Client: What is the target, and what is its site like?

Consultant: It is a DUF3019 domain-containing protein from Vibrio, possibly just one domain of it. The site is a largely nonpolar helical surface with a few charged residues, bordered by strands and loops. All structures and outcomes here are computational predictions, not experimental measurements.

Client: The target sequence is MKHKLFIALGLSLFGTAAMAQSLPPASIQSLGCDQATNRCSLTLNLEQVGPAECTANQITWESDSEQGKLAVALLSSAMMTNHQVEIELSNACYNALPELASFNVLARKSVK

The starting binder, a nanobody, is EVQLVESGGGLVQPGGSLRLSCTTSTSLSSLLLVGWYRQAPGKQRELVASIVLESIIIYADSMKGRFTISRDNARNTVFLEMNNLTTEDTAVYYCNALRLTSSGQIIFYWGQGTQVTVSS

Predicted structure:
Amino acid sequence: MKHKLFIALGLSLFGTAAMAQSLPPASIQSLGCDQATNRCSLTLNLEQVGPAECTANQITWESDSEQGKLAVALLSSAMMTNHQVEIELSNACYNALPELASFNVLARKSVK
Amino acid sequence: EVQLVESGGGLVQPGGSLRLSCTTSTSLSSLLLVGWYRQAPGKQRELVASIVLESIIIYADSMKGRFTISRDNARNTVFLEMNNLTTEDTAVYYCNALRLTSSGQIIFYWGQGTQVTVSS
């Protein structure tokens, strides 16, 4: 059975406040985890992203759940194979970093 | 350290089948991802199939329906069954794995590869 990551679209209600944010296709520049805190983070080739309380170019998520481990595996593989990703951020912050809500791994562009 | 050893490659005629095996030196359940990539002459290494978190199976679109990935946890072995092969499937096939260590390192492991040649 093929398993695909679902895509969640953030809804902006009533104005310009970014409670959730869908990012454009981007490349992962780095990814790392700290198993002592059960947190992972990544950087993109985008400038700053996220809500005003935690605008950064790093994105974080909890790594010890099944969903967090899946994110580690798929996003690490995307980085190593030069796939772009589309990331949706939640409205949550952790240590001044925006929180990952969902993502897609995109097919590589053809070099032909 | 995780060692990956591929076997099962060889010469096959178009329309034929092959089964590749990859034996790992550690339990498959300790790996976040195991899978197969291939690299044809003059092309980039490309995904063929992978198993993520023991049960989520991903195929490259061009292999869907012809190739089947599976695993045998008791033997620490991942398989790739390839059916209805064409000359376009000629490549070196690599087993790979991903491990997340207790210190948070993300480590990719690659086998040495096994040659598959589809030729009449």

Where do they meet?

Consultant: We number each chain sequentially, without an antibody scheme. The binder's CDR1 and CDR2 lie against the target's helical residues E66, K69, L70 and V72. CDR3 covers target V72, S76, S77 and M80 and reaches L31 and C33 on a strand. The framework touches target T81 and R108. Every mutation is in the binder, and the parent sequence means the best design so far.

Client: What does Q105E do?

Consultant: It is expected to help, and it enters the parent sequence. Neither glutamine nor glutamate at this CDR3 position keeps a lasting contact with the target, so the contacts don't explain the gain.

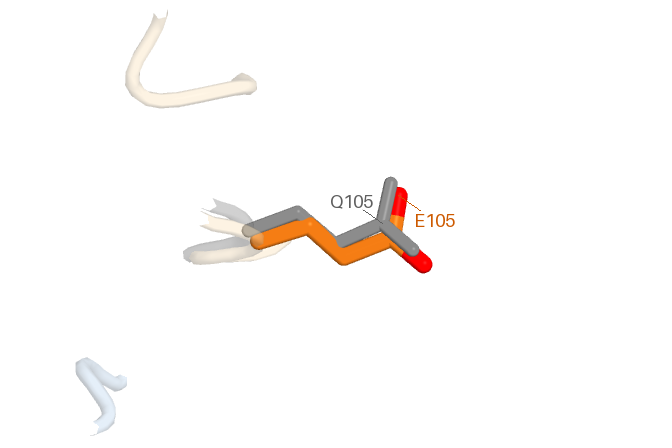
Q105E, with the old side chain gray and the new one orange; target residues, blue in these close-ups, are too distant to appear here. Here and below, any dashes link polar atoms that lie close in one sampled model; some don't hold up in repeat predictions, and the text doesn't count them.

Client: And G104K, next door?

Consultant: This mutant is predicted to bind more tightly, so we keep it. Glycine only grazes target C33 and Q35. Lysine lies along target C33, D34, Q35 and N38 and forms a salt bridge with D64. Its long chain and positive tip probably suit this acidic, polar edge of the site.

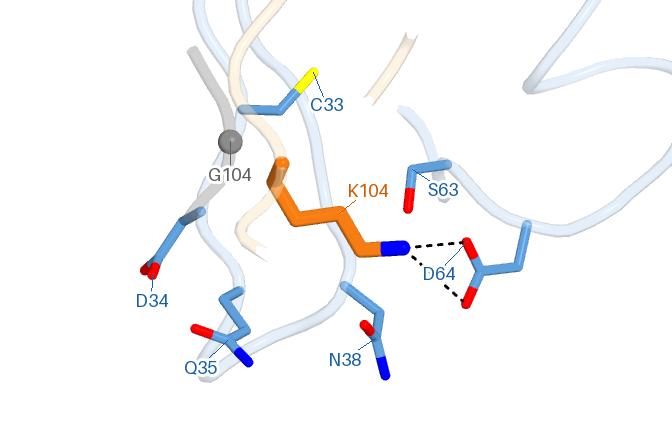
G104K beside target C33, D34, Q35, N38, S63 and D64.

Client: What about L31F in the binder's CDR1?

Consultant: The mutation is predicted to improve binding and is carried forward. Neither side chain engages the target consistently. An effect on the loop's shape is conceivable, but the contacts offer no explanation.

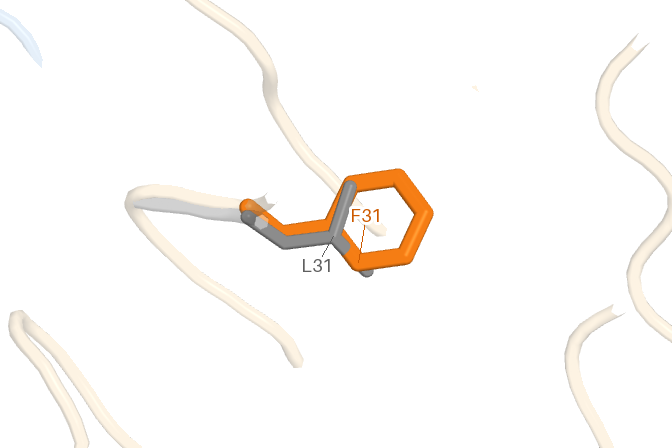
L31F, with no target residue near enough to draw.

Client: How does F108V fare?

Consultant: It is expected to hurt badly, and we drop it. In the parent sequence, this CDR3 phenylalanine rests against target S76, S77 and M80. With valine, the binder can no longer be placed reliably on the target. A short, branched side chain probably cannot cover the surface that the ring does.

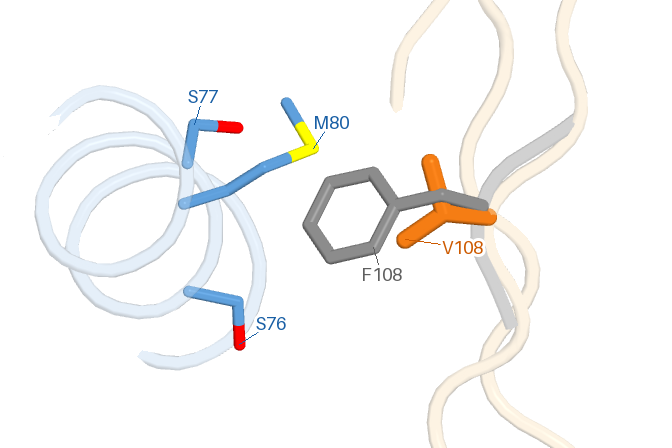
F108V laid onto the parent's pose, with target S76, S77 and M80.

Client: Suppose we go back with K104G?

Consultant: That mutant is predicted to bind more weakly, so lysine stays. Glycine gives up the salt bridge to target D64 and the packing on D34 and N38, and merely brushes C33 and Q35. This mirrors the forward mutation, now with F31 present in the binder.

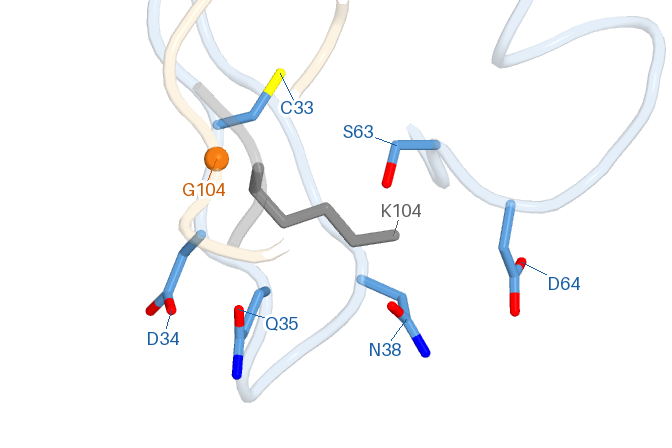
K104G beside target C33, D34, Q35, N38, S63 and D64.

Client: What happens with L32G?

Consultant: It is predicted to impair binding severely and is set aside. This CDR1 leucine sits against target K69, V72 and A73, and the glycine mutant has no dependable modelled position. Removing the side chain likely leaves a gap over the nonpolar helix face, and may also loosen the loop.

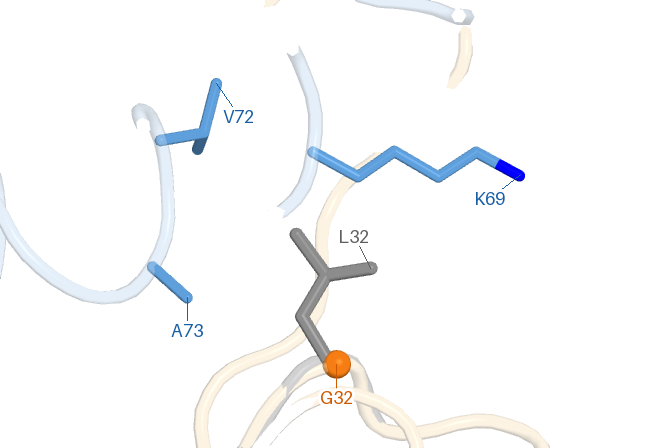
L32G laid onto the parent's pose, with target K69, V72 and A73.

Client: And F108H?

Consultant: Predicted binding is essentially unchanged, and the parent sequence keeps phenylalanine. Histidine covers the same target residues, S76, S77 and M80, and adds a hydrogen bond to S76. Elsewhere, binder L53 trades target L70 for E66, binder W110 gains T81, and binder L100 loses C33. Set beside valine, this suggests that a flat ring matters more here than a purely nonpolar side chain. The extra hydrogen bond brings no net gain.

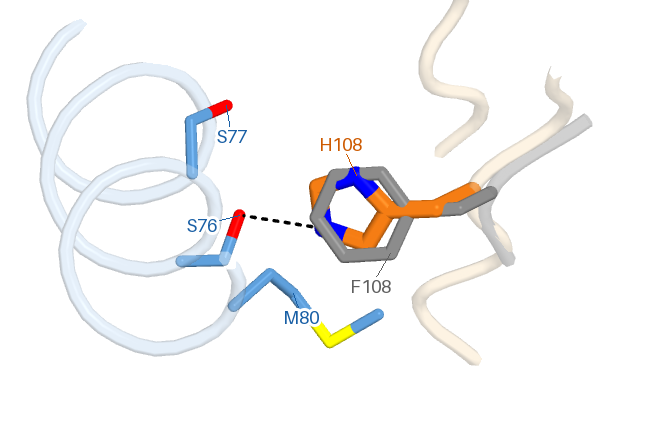
F108H against target S76, S77 and M80.

Client: What does S55R+R99E give?

Consultant: Together they are expected to help, and both join the parent sequence. In CDR2, serine 55 has no regular partner, whereas arginine forms a salt bridge with target E66. Position 99, in CDR3, makes no lasting target contact before or after. The new charge pair is a plausible reason, but the mutations arrive together, so neither can take the credit alone.

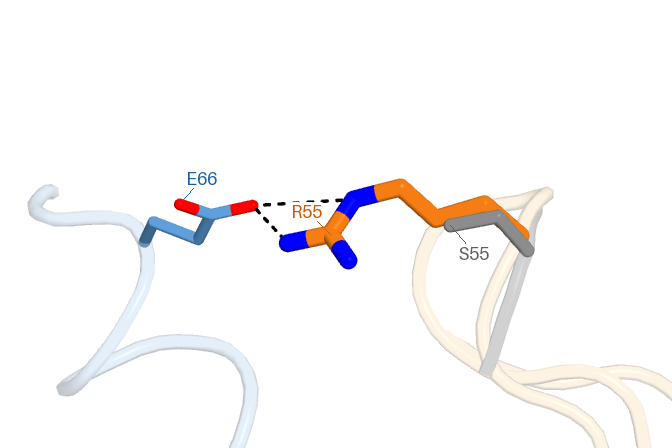
The S55R mutation with target E66.

Client: Staying in CDR2, what about L53Q+R55L?

Consultant: This pair is predicted to impair binding, and we keep neither. Leucine 53 lies against target K69 and L70. Glutamine retains K69 and hydrogen-bonds to the backbone of E66, but loses L70. Leucine at 55 forfeits the E66 salt bridge and finds no other partner, and binder Q44 loses its packing against target R108. Lost nonpolar contact and lost charge pairing could both contribute, and this mutant cannot separate them.

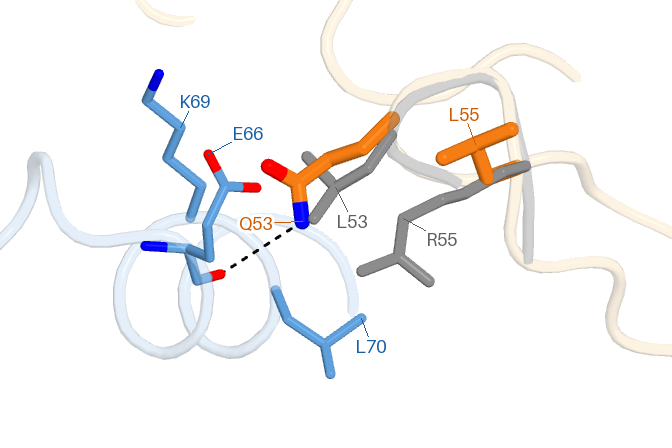
L53Q+R55L near target E66, K69 and L70.

Client: How does K104G do now that the parent sequence includes R55 and E99?

Consultant: Again it is expected to hurt, and lysine remains. The packing along target C33, D34, Q35 and N38 shrinks to a faint touch on C33 and Q35, and the D64 salt bridge disappears. The binder's salt bridge to target E66 apparently does not make this one dispensable.

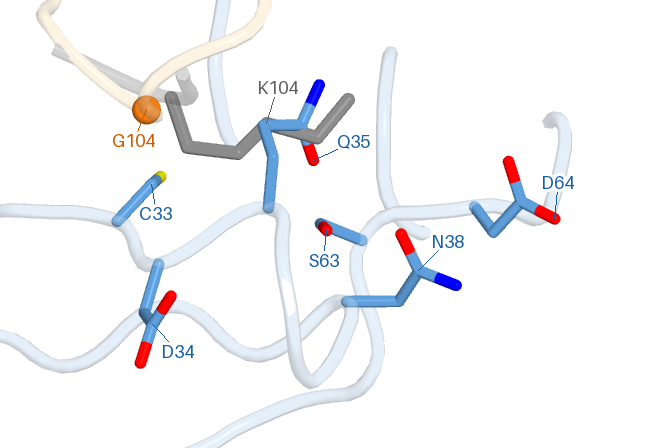
K104G in this later parent, with target C33, D34, Q35, N38, S63 and D64.

Client: What is the outcome for L100S?

Consultant: The mutant is predicted to bind far more weakly, so leucine stays. This CDR3 residue contacts target C33, and with serine the modelled complex becomes uncertain. That contact alone may not explain so large an effect, since F108H loses it without a net penalty. The leucine's nonpolar bulk may also support the shape of CDR3.

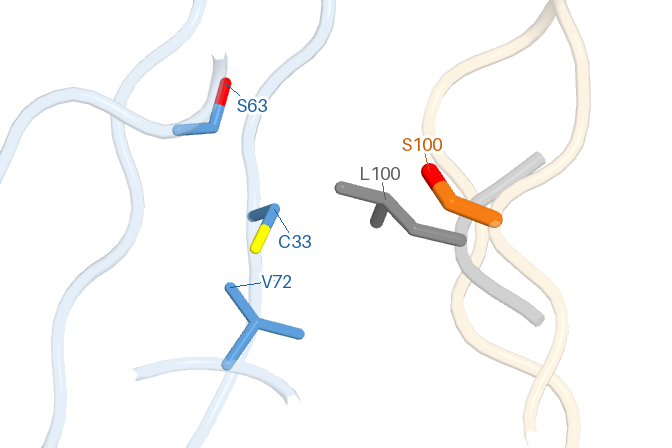
L100S laid onto the parent's pose, with target C33, S63 and V72.

Client: And L32V?

Consultant: Valine is expected to hurt, though less than glycine does at this position, and it is not kept. Leucine reaches target K69 and V72, while valine only skims A73. Both are nonpolar, so the position seems to need length as well as hydrophobicity.

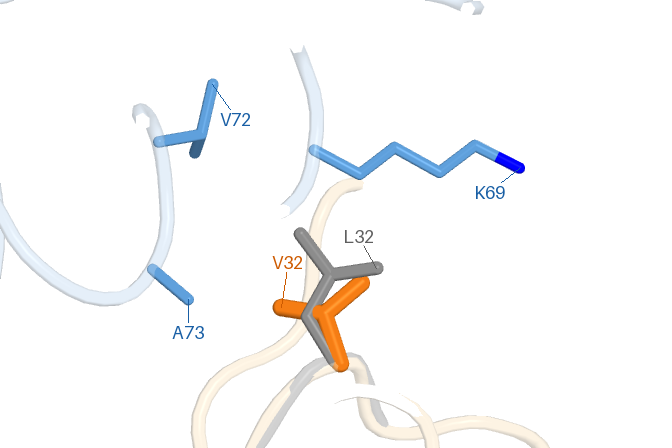
L32V beside target K69, V72 and A73.

Client: What comes of S30D?

Consultant: It is expected to make little difference, so serine stays. Neither residue at this CDR1 position holds on to the target. Binder Q44 loses its packing on target R108 and binder L53 loses K69, with no clear cost.

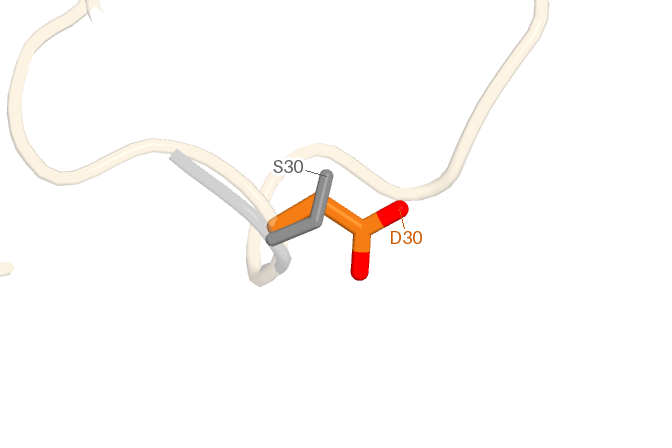
S30D, with no target residue within drawing distance.

Client: How about R55K?

Consultant: The mutant is predicted to bind about as tightly as the parent sequence, which retains arginine. Lysine preserves the salt bridge to target E66, suggesting that either long, positive side chain serves. The same two contacts lapse as with S30D, binder Q44 with target R108 and binder L53 with target K69.

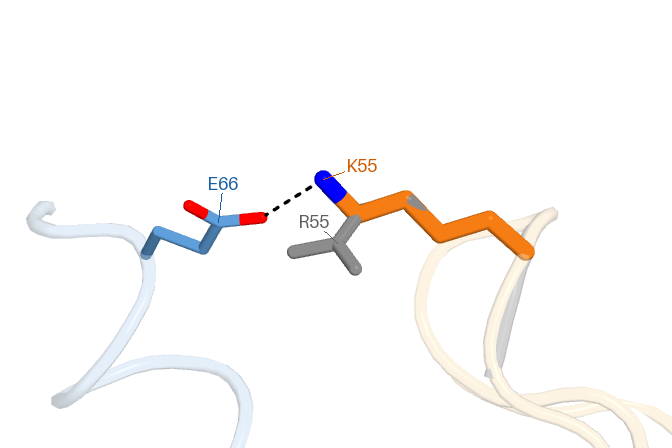
R55K with target E66.

Client: What does L53S do?

Consultant: It is predicted to impair binding, and we keep leucine. Serine lets go of both target K69 and L70. The interface also shifts: binder L32 and V52 gain target A73 and binder I106 gains S76, while binder L100 and I106 lose C33. Here position 53 changes alone, which supports a preference for a sizeable nonpolar side chain and fits the L53Q+R55L outcome.

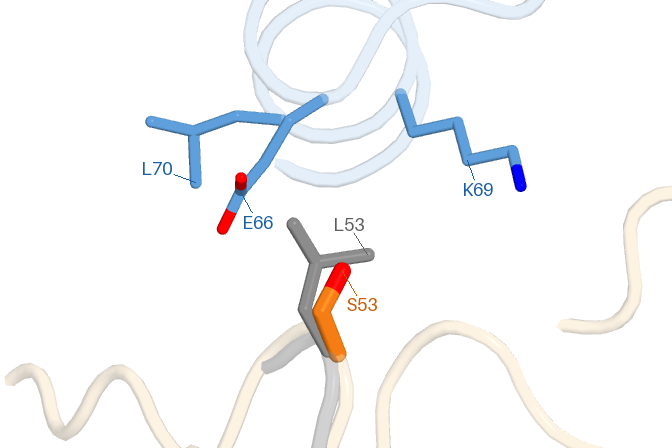
L53S near target E66, K69 and L70.

Client: And I58V?

Consultant: That is expected to be roughly neutral, and isoleucine stays. It touches target L74 from CDR2, while the shorter valine makes no consistent contact. That particular contact seems to contribute little.

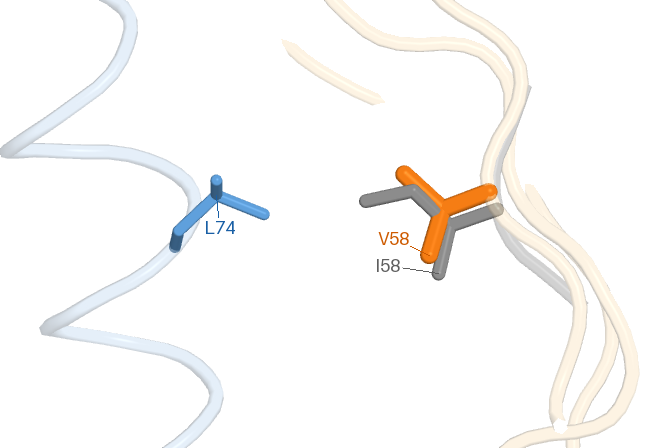
I58V beside target L74.

Client: Which design comes out best overall?

Consultant: The one carrying L31F+S55R+R99E+G104K+Q105E. It is predicted to bind much more tightly than the starting nanobody, and its interface is modelled with confidence.

Its sequence is EVQLVESGGGLVQPGGSLRLSCTTSTSLSSFLLVGWYRQAPGKQRELVASIVLERIIIYADSMKGRFTISRDNARNTVFLEMNNLTTEDTAVYYCNALELTSSKEIIFYWGQGTQVTVSS

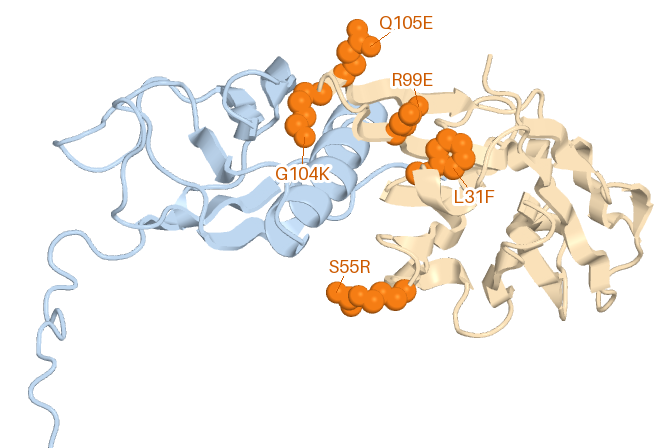
The final complex, with the target pale blue, the binder pale orange and the side chains that differ from the start as orange spheres.

Client: So what does this target want from a binder?

Consultant: The predictions favor a largely nonpolar core with positive charges at its edges. In the binder, that means leucine at 32 reaching target K69 and V72, leucine at 53 over K69 and L70, and leucine at 100 beside C33. Position 108 needs a ring, phenylalanine or histidine, against target S76, S77 and M80.

At the edges, they favor lysine at 104 for target D64 and its neighboring strand. Arginine and lysine do equally well at 55, opposite target E66, although the gain there is never separated from R99E. Binder F31 and E105 are also favored, for reasons the contacts don't reveal, while positions 30 and 58 tolerate the mutations tried.

Avoid small side chains at 32, 53, 100 and 108, and glycine at 104. Nor should a new hydrogen bond be taken as progress, since neither mutant that adds one at a mutated residue is predicted to bind more tightly.